Researcher: The target is an HPt domain-containing protein from a BD1-7 clade bacterium: MTQPTVDDLALKELRAIMGEDFQLLVDTFVQDSQVRIESIKQAIEGLDAEALRVAAHSFKGSALNLSAGKLTELCRQLEQKGRDGTLEGAAQILMDIRTEYDAVRAHLRAE

The starting nanobody, numbered sequentially, is: QVQLQESGGGLVQAGGSLRLSCAASGNPFFGLLMGWYRQAPGKEREFVAAILTTGSRRYADSVKGRFTISRDNAKNTVYLQMNSLKPEDTAVYYCASGLRYYWGQGTQVTVSS

Predicted complex (target, then binder):
Amino acid sequence: MTQPTVDDLALKELRAIMGEDFQLLVDTFVQDSQVRIESIKQAIEGLDAEALRVAAHSFKGSALNLSAGKLTELCRQLEQKGRDGTLEGAAQILMDIRTEYDAVRAHLRAE
Amino acid sequence: QVQLQESGGGLVQAGGSLRLSCAASGNPFFGLLMGWYRQAPGKEREFVAAILTTGSRRYADSVKGRFTISRDNAKNTVYLQMNSLKPEDTAVYYCASGLRYYWGQGTQVTVSS
């Protein structure tokens, strides 16, 4: 693995600040991500570009909070598609998001 | 472009109270975690308080019991209620999303003895 799924320096600072509550933050991220991924799926299936934009924007924020750069970028791409009023290519980006989310979750739980 | 705007700072006597607000402007961004930091002159920025989207809260030991963080998702606003203020609370207070990624301009809090 040559590119990190999460910025380890930023995570170290976050752990130091959150202390015992870091696990709560991780658990919250996991619960939130599941909701956001489902919202994105529903927006794509319903051909709802504005719903896609909103859900992707929210997930982008969550990914940034955990310093998950690749996941953040994928969410940004979906957000842009929603802003552009298009669902073209969104299903593939969602598949990439699921793959990257699994990697991020595994990383956060190993740390 | 500033996404977060702090307000509510000012001059207050020791023992007094202030309420800081952090409003998102433009295309607001709320993450899993919102928080407050502060920086006194000549010192490093230090963590004050954080609140998760679930409502769970975290405080620095130096402010625990005196400060309360809260959020109003409908207004895209995070608050810091500061009670029993001390001169050592004097600092510029910054609202942050994700604790380090987006910060506002800061609001000055000065506590006179």

Modeller: All structures and binding effects here are predicted, not measured.

Researcher: What does P28N+F29Q+L33P+Y101N do to the nanobody?

Modeller: It is inferior by the score to the starting design. Neither has a reliable binding position, so contacts cannot explain these CDR1 and CDR3 substitutions.

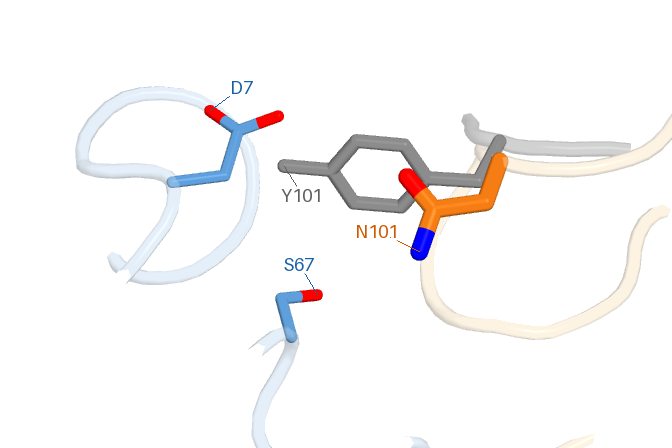
Y101N near target Asp7 and Ser67, with the old binder overlaid on the new pose; old side chains are gray, new ones orange and target residues blue. The close-ups each come from a single predicted structure, whose polar contacts are dashed; some don't hold up in repeat predictions, and the text doesn't count them.

Researcher: And L52F+G98P+Y102K?

Modeller: This too is inferior to the start. It enlarges a CDR2 side chain and adds proline and lysine to CDR3, but placement stays uncertain.

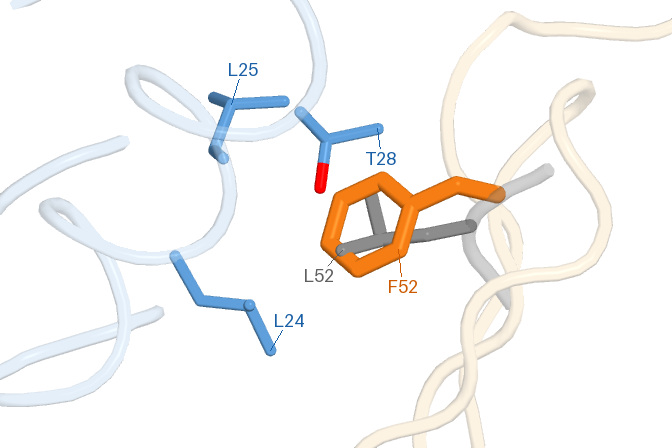
L52F with target Leu24, Leu25 and Thr28.

Researcher: What about T54V+S56A+G98H?

Modeller: The score is about level. Removing two CDR2 hydroxyls and adding a CDR3 histidine leaves the interface undefined, so the start is retained.

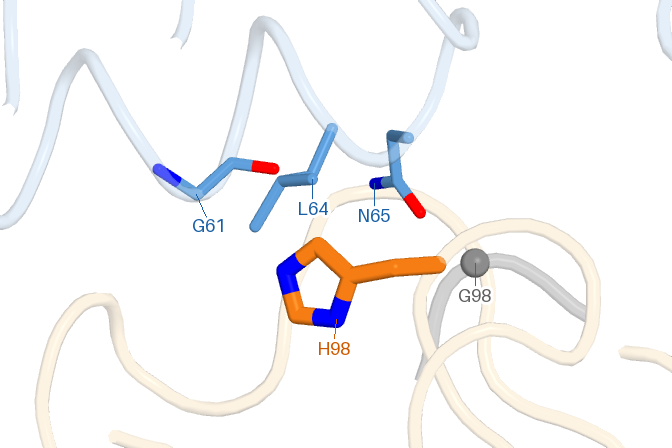
G98H with target Gly61, Leu64 and Asn65.

Researcher: How does F29R+G98E+R100H+Y102L fare?

Modeller: It is inferior to the start. Charges shift in CDR1 and CDR3, with no dependable contacts to interpret.

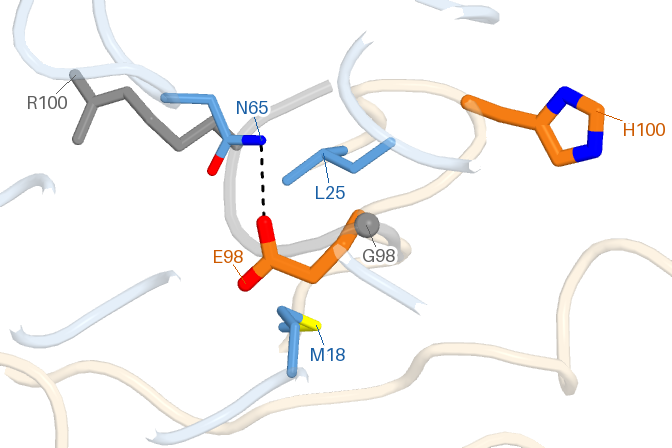
R100H+G98E near target Met18, Leu25 and Asn65, with the old binder overlaid on the new pose.

Researcher: And L32F+G98H+L99F+R100K?

Modeller: Superior by the score, it becomes the best design so far. A defined interface appears. In CDR1, Phe32 rests against target Leu25, Thr28 and Asn65. In CDR3, His98 meets target Gly61 and Leu64, Phe99 covers target Ala10, Glu13, Leu14 and Asn65, and Lys100 forms a salt bridge with that Glu13. The rings plausibly bury nonpolar helix surface, though no substitution earns individual credit.

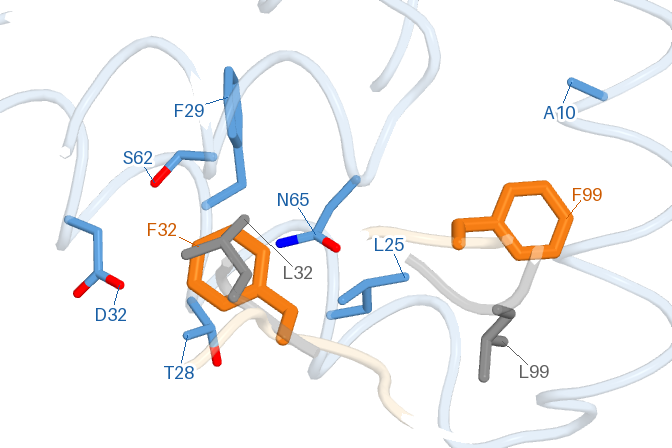
L99F+L32F with target Ala10, Leu25, Thr28 and Asn65.

Researcher: What follows from G31L+R58N+F99V+Y101L?

Modeller: The variant is far inferior, and its placement becomes unreliable. Binder Arg58, in CDR2, had touched target Met18, hydrogen-bonded to the Ile17 backbone and paired with Asp21's charge. Asparagine is shorter and neutral, while valine and leucine may cover less than the binder's Phe99 and Tyr101, the latter lying against target Leu64.

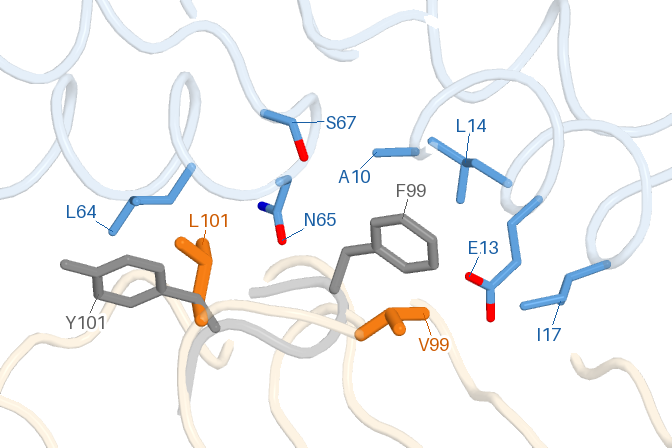
F99V+Y101L, overlaid on the earlier pose, with target Ala10, Glu13, Leu14 and Leu64.

Researcher: And G31A+L52Y+R58I?

Modeller: By the score it is far inferior, without a credible docking position. Isoleucine cannot reproduce binder Arg58's polar bonds, and tyrosine may be too bulky where binder Leu52 met target Met18.

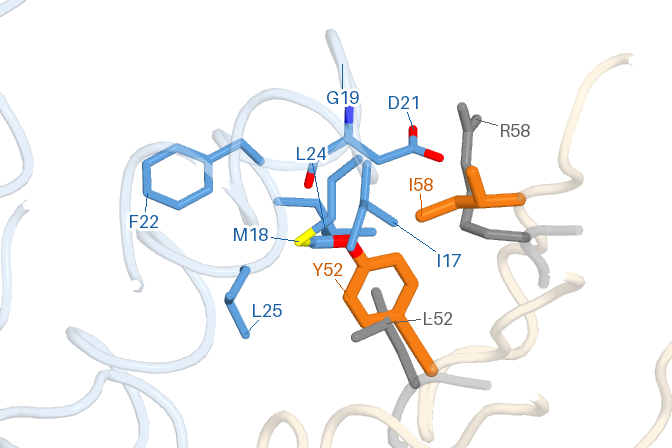
R58I+L52Y with target Ile17, Met18, Asp21 and Leu25.

Researcher: How about L52W+R58L+H98Y+K100Y?

Modeller: It is far inferior to the best design so far, with no trustworthy interface. Both salt bridges, to target Asp21 and Glu13, lose their positive partners, and larger rings at binder positions 52 and 98 may add crowding.

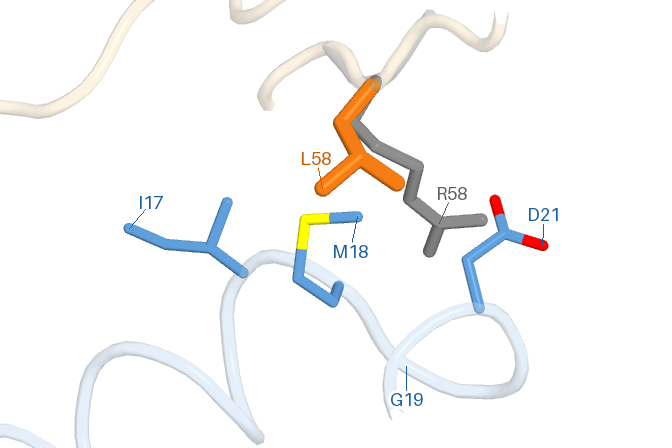
R58L, overlaid on the earlier pose, with target Ile17, Met18 and Asp21.

Researcher: What does F29A+L33Q+T54S+F99L give?

Modeller: A far inferior score and an unresolved position. Binder Phe29 had no stable contact, while Leu33 and Thr54 only grazed the target. Losing the Phe99 ring, or placing polar glutamine near target Leu14 and Met18, seems likelier to matter.

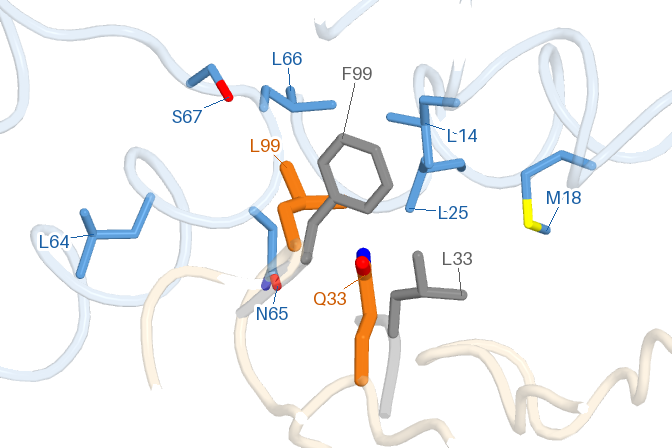
F99L+L33Q, overlaid on the earlier pose, with target Leu14, Met18 and Asn65.

Researcher: And F29L+G31R+F99E?

Modeller: This variant is far inferior and cannot be placed reliably. Replacing binder Phe99 with glutamate would bring a negative charge toward target Glu13 and nonpolar Leu14. Arginine also adds bulk where binder Gly31 skimmed target Asn65.

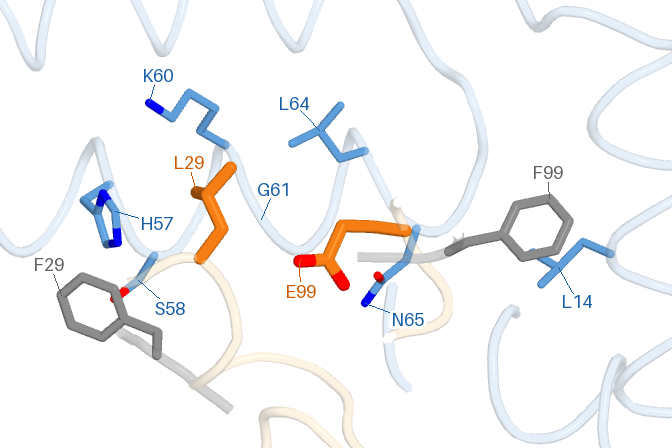
F99E+F29L with target Leu14, His57, Leu64 and Asn65.

Researcher: What about G31S+F32T+H98T+Y101L?

Modeller: The score marks it far inferior, and the docking is uncertain. Three contacting rings disappear together, probably reducing coverage of target Leu25, Thr28, Gly61 and Leu64.

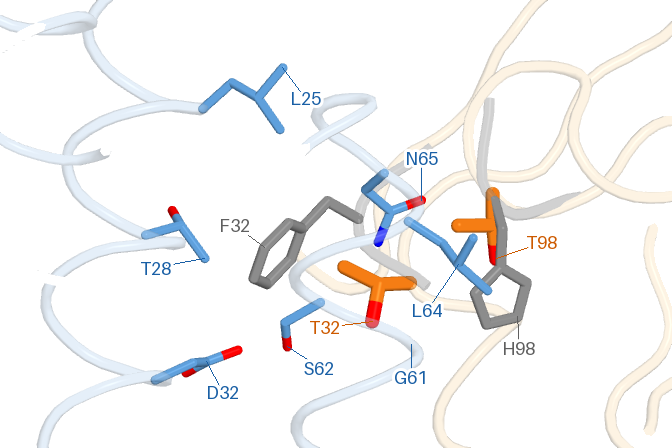
F32T+H98T, overlaid on the earlier pose, with target Leu25, Thr28, Gly61 and Leu64.

Researcher: And N27K+G31K+F32Y+F99Y?

Modeller: Far inferior, with no settled interface. The tyrosines keep the rings but add hydroxyls, which may be costly to bury. The two CDR1 lysines confound that reading, one replacing binder Asn27, which had a backbone hydrogen bond with target His57.

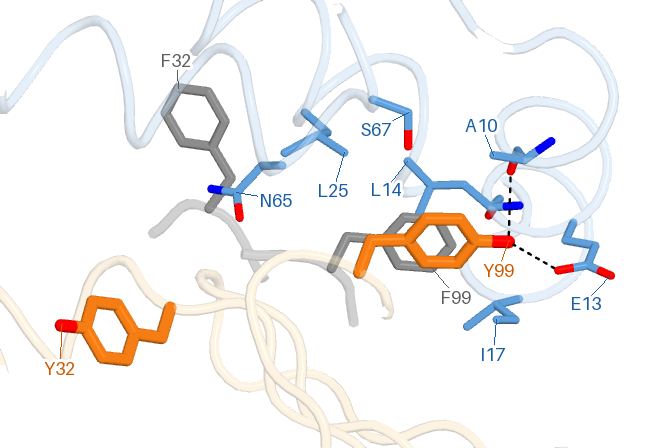
F99Y+F32Y with target Ala10, Glu13, Leu14 and Leu25.

Researcher: How does F30T+G31A+S56A+R58Q compare?

Modeller: It is far superior by the score and becomes the best design so far. Binder Phe30 had no lasting contact, whereas Thr30 makes a backbone hydrogen bond with target Asn65, as Leu33 now does. Binder Ala31 still only brushes that residue.

In CDR2, Ala56 trades serine's hydrogen bond to target Asp21 for simple contact. Gln58 gives up the salt bridge but hydrogen-bonds to target Asp21 and the Met18 backbone, suggesting that reach and polarity matter more than charge. Binder Leu52 also gains target Leu24 and Leu25. The credit belongs to the combination.

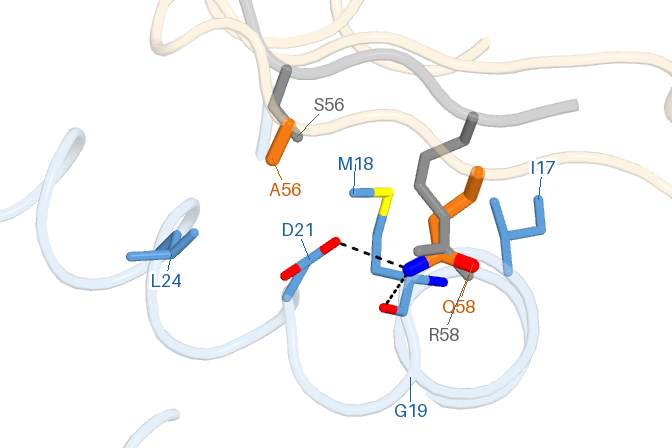
R58Q+S56A with target Ile17, Met18 and Asp21.

Researcher: What happens with T30P+L52R+T53V?

Modeller: The result is far inferior, and the placement turns doubtful. Proline restricts the backbone where binder Thr30 bonded to target Asn65. Arginine brings charge to the nonpolar patch of target Met18, Leu24 and Leu25. Either could be responsible.

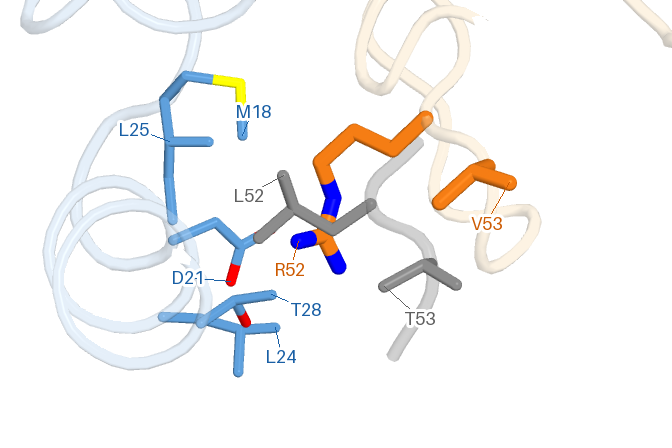
L52R+T53V with target Met18, Leu24, Leu25 and Thr28.

Researcher: And P28L+F29W+T30K+L52T?

Modeller: It is far inferior by the score, though still docked. Binder Trp29 gains target Arg36 and Ser58, and Gln58 gains Ile17. However, Leu28 loses proline's contact with target His57, Thr52 keeps only target Met18, and neither Lys30 nor Leu33 bonds to target Asn65. Binder Phe32 also loses target Phe29 and Asp32. The losses apparently outweigh the additions.

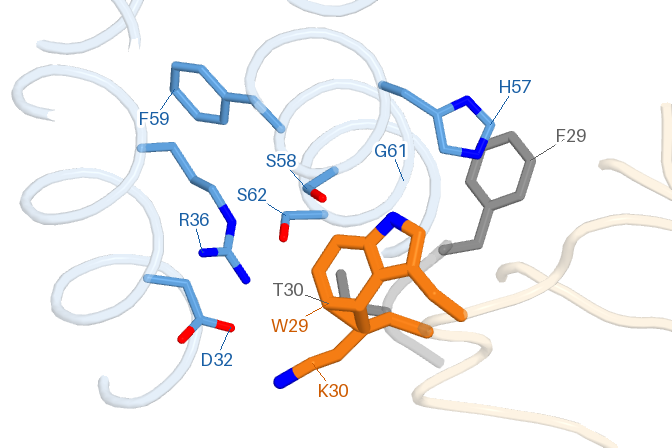
F29W+T30K with target Asp32, Arg36, Ser58 and Gly61.

Researcher: What about F29E+A50M+L52Y+H98Y?

Modeller: This one is far inferior, with no dependable position. Binder Ala50 lightly touched target Ile17 and Met18, Leu52 lay beside Met18, and His98 sat against target Gly61, Leu64 and Asn65. Enlarging all three may overfill the interface.

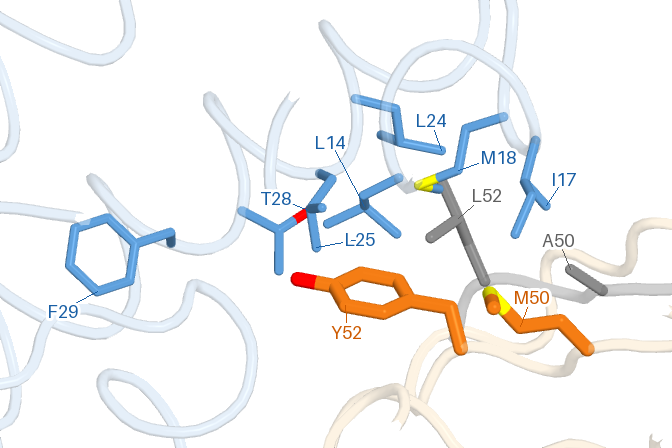
L52Y+A50M with target Ile17, Met18, Leu24 and Leu25.

Researcher: And P28A+F29D+L33I?

Modeller: The variant is superior by the score and is carried forward. Binder Ile33 keeps leucine's contacts with target Met18 and Leu25 and the backbone bond with Asn65. Ala28 gives up target His57, while Gln58 gains target Ile17. Unlike the previous phenylalanine, Asp29 grazes target Arg36, perhaps a favorable charge match. These small shifts do not clearly explain the gain.

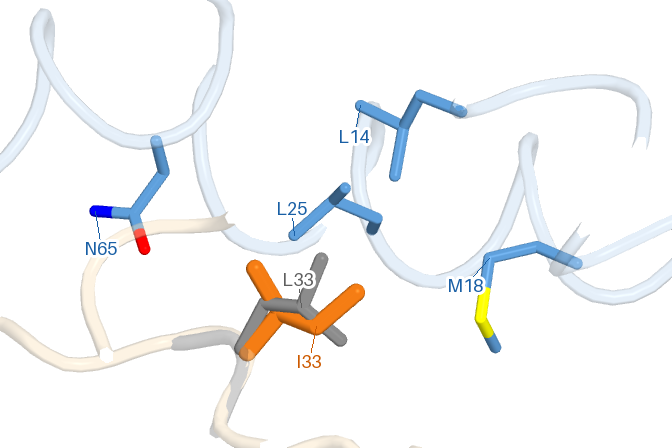
L33I with target Leu14, Met18, Leu25 and Asn65.

Researcher: What does A50L+L52E+T53I+Y102S do?

Modeller: It is far inferior, and its docking is unreliable. Glutamate at binder position 52 would face nonpolar residues near the target's acidic Asp21. Positions 50 and 53 grow, and serine removes the Tyr102 ring that lay against target Leu64. Their effects cannot be separated.

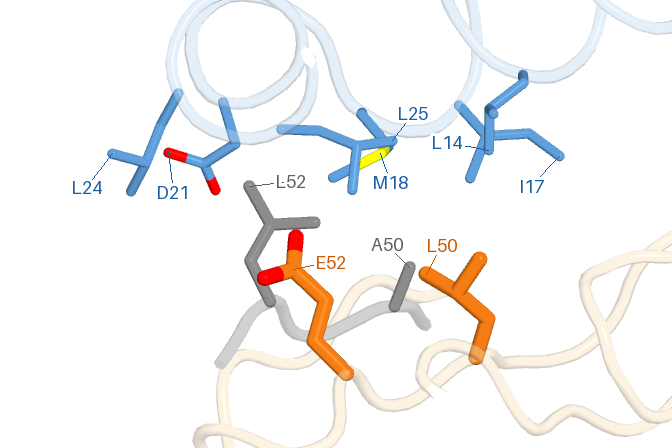
L52E+A50L with target Met18, Asp21, Leu24 and Leu25.

Researcher: Which design is best overall?

Modeller: The one combining L32F+G98H+L99F+R100K, F30T+G31A+S56A+R58Q and P28A+F29D+L33I. It is far superior to the start by the score, with a confidently predicted interface.

Its sequence is: QVQLQESGGGLVQAGGSLRLSCAASGNADTAFIMGWYRQAPGKEREFVAAILTTGARQYADSVKGRFTISRDNAKNTVYLQMNSLKPEDTAVYYCASHFKYYWGQGTQVTVSS

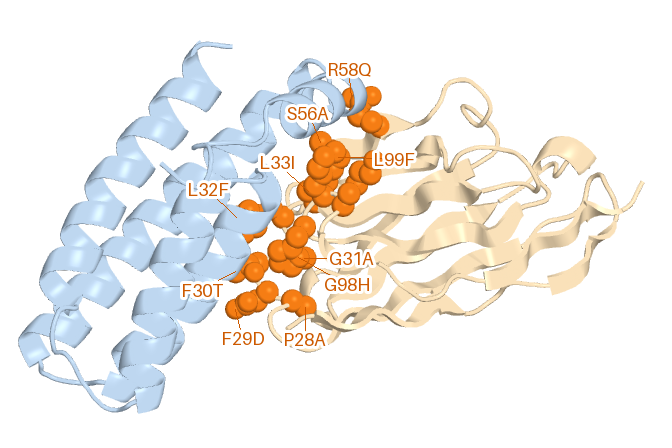
The final complex, with the target pale blue, the binder pale orange and side chains differing from the start as orange spheres.

Researcher: What does this target want from a binder?

Modeller: The predictions favor nonpolar coverage of its helices. Binder Phe32 lies against target Thr28, Phe29 and Ser62, and Phe99 against target Ala10, Leu14 and Ile17. Medium aliphatic side chains, Ile33 and Leu52, suit target Met18 and Leu25. Framework Phe47 meets target Ile17, and the rings of His98, Tyr101 and Tyr102 gather around target Leu64.

The favored polar contacts are backbone hydrogen bonds from binder positions 30, 32 and 33 with target Asn65, Asn27 bonding to the target's His57 backbone, Lys100 pairing with target Glu13, and Gln58, beside a small Ala56, bonding to target Asp21.

The predictions disfavor variants with charged, aromatic or smaller residues at binder position 52, aliphatic residues or asparagine at 58, or replacements for Phe32 and Phe99, even tyrosine. Because substitutions always come in groups, these preferences remain inferences.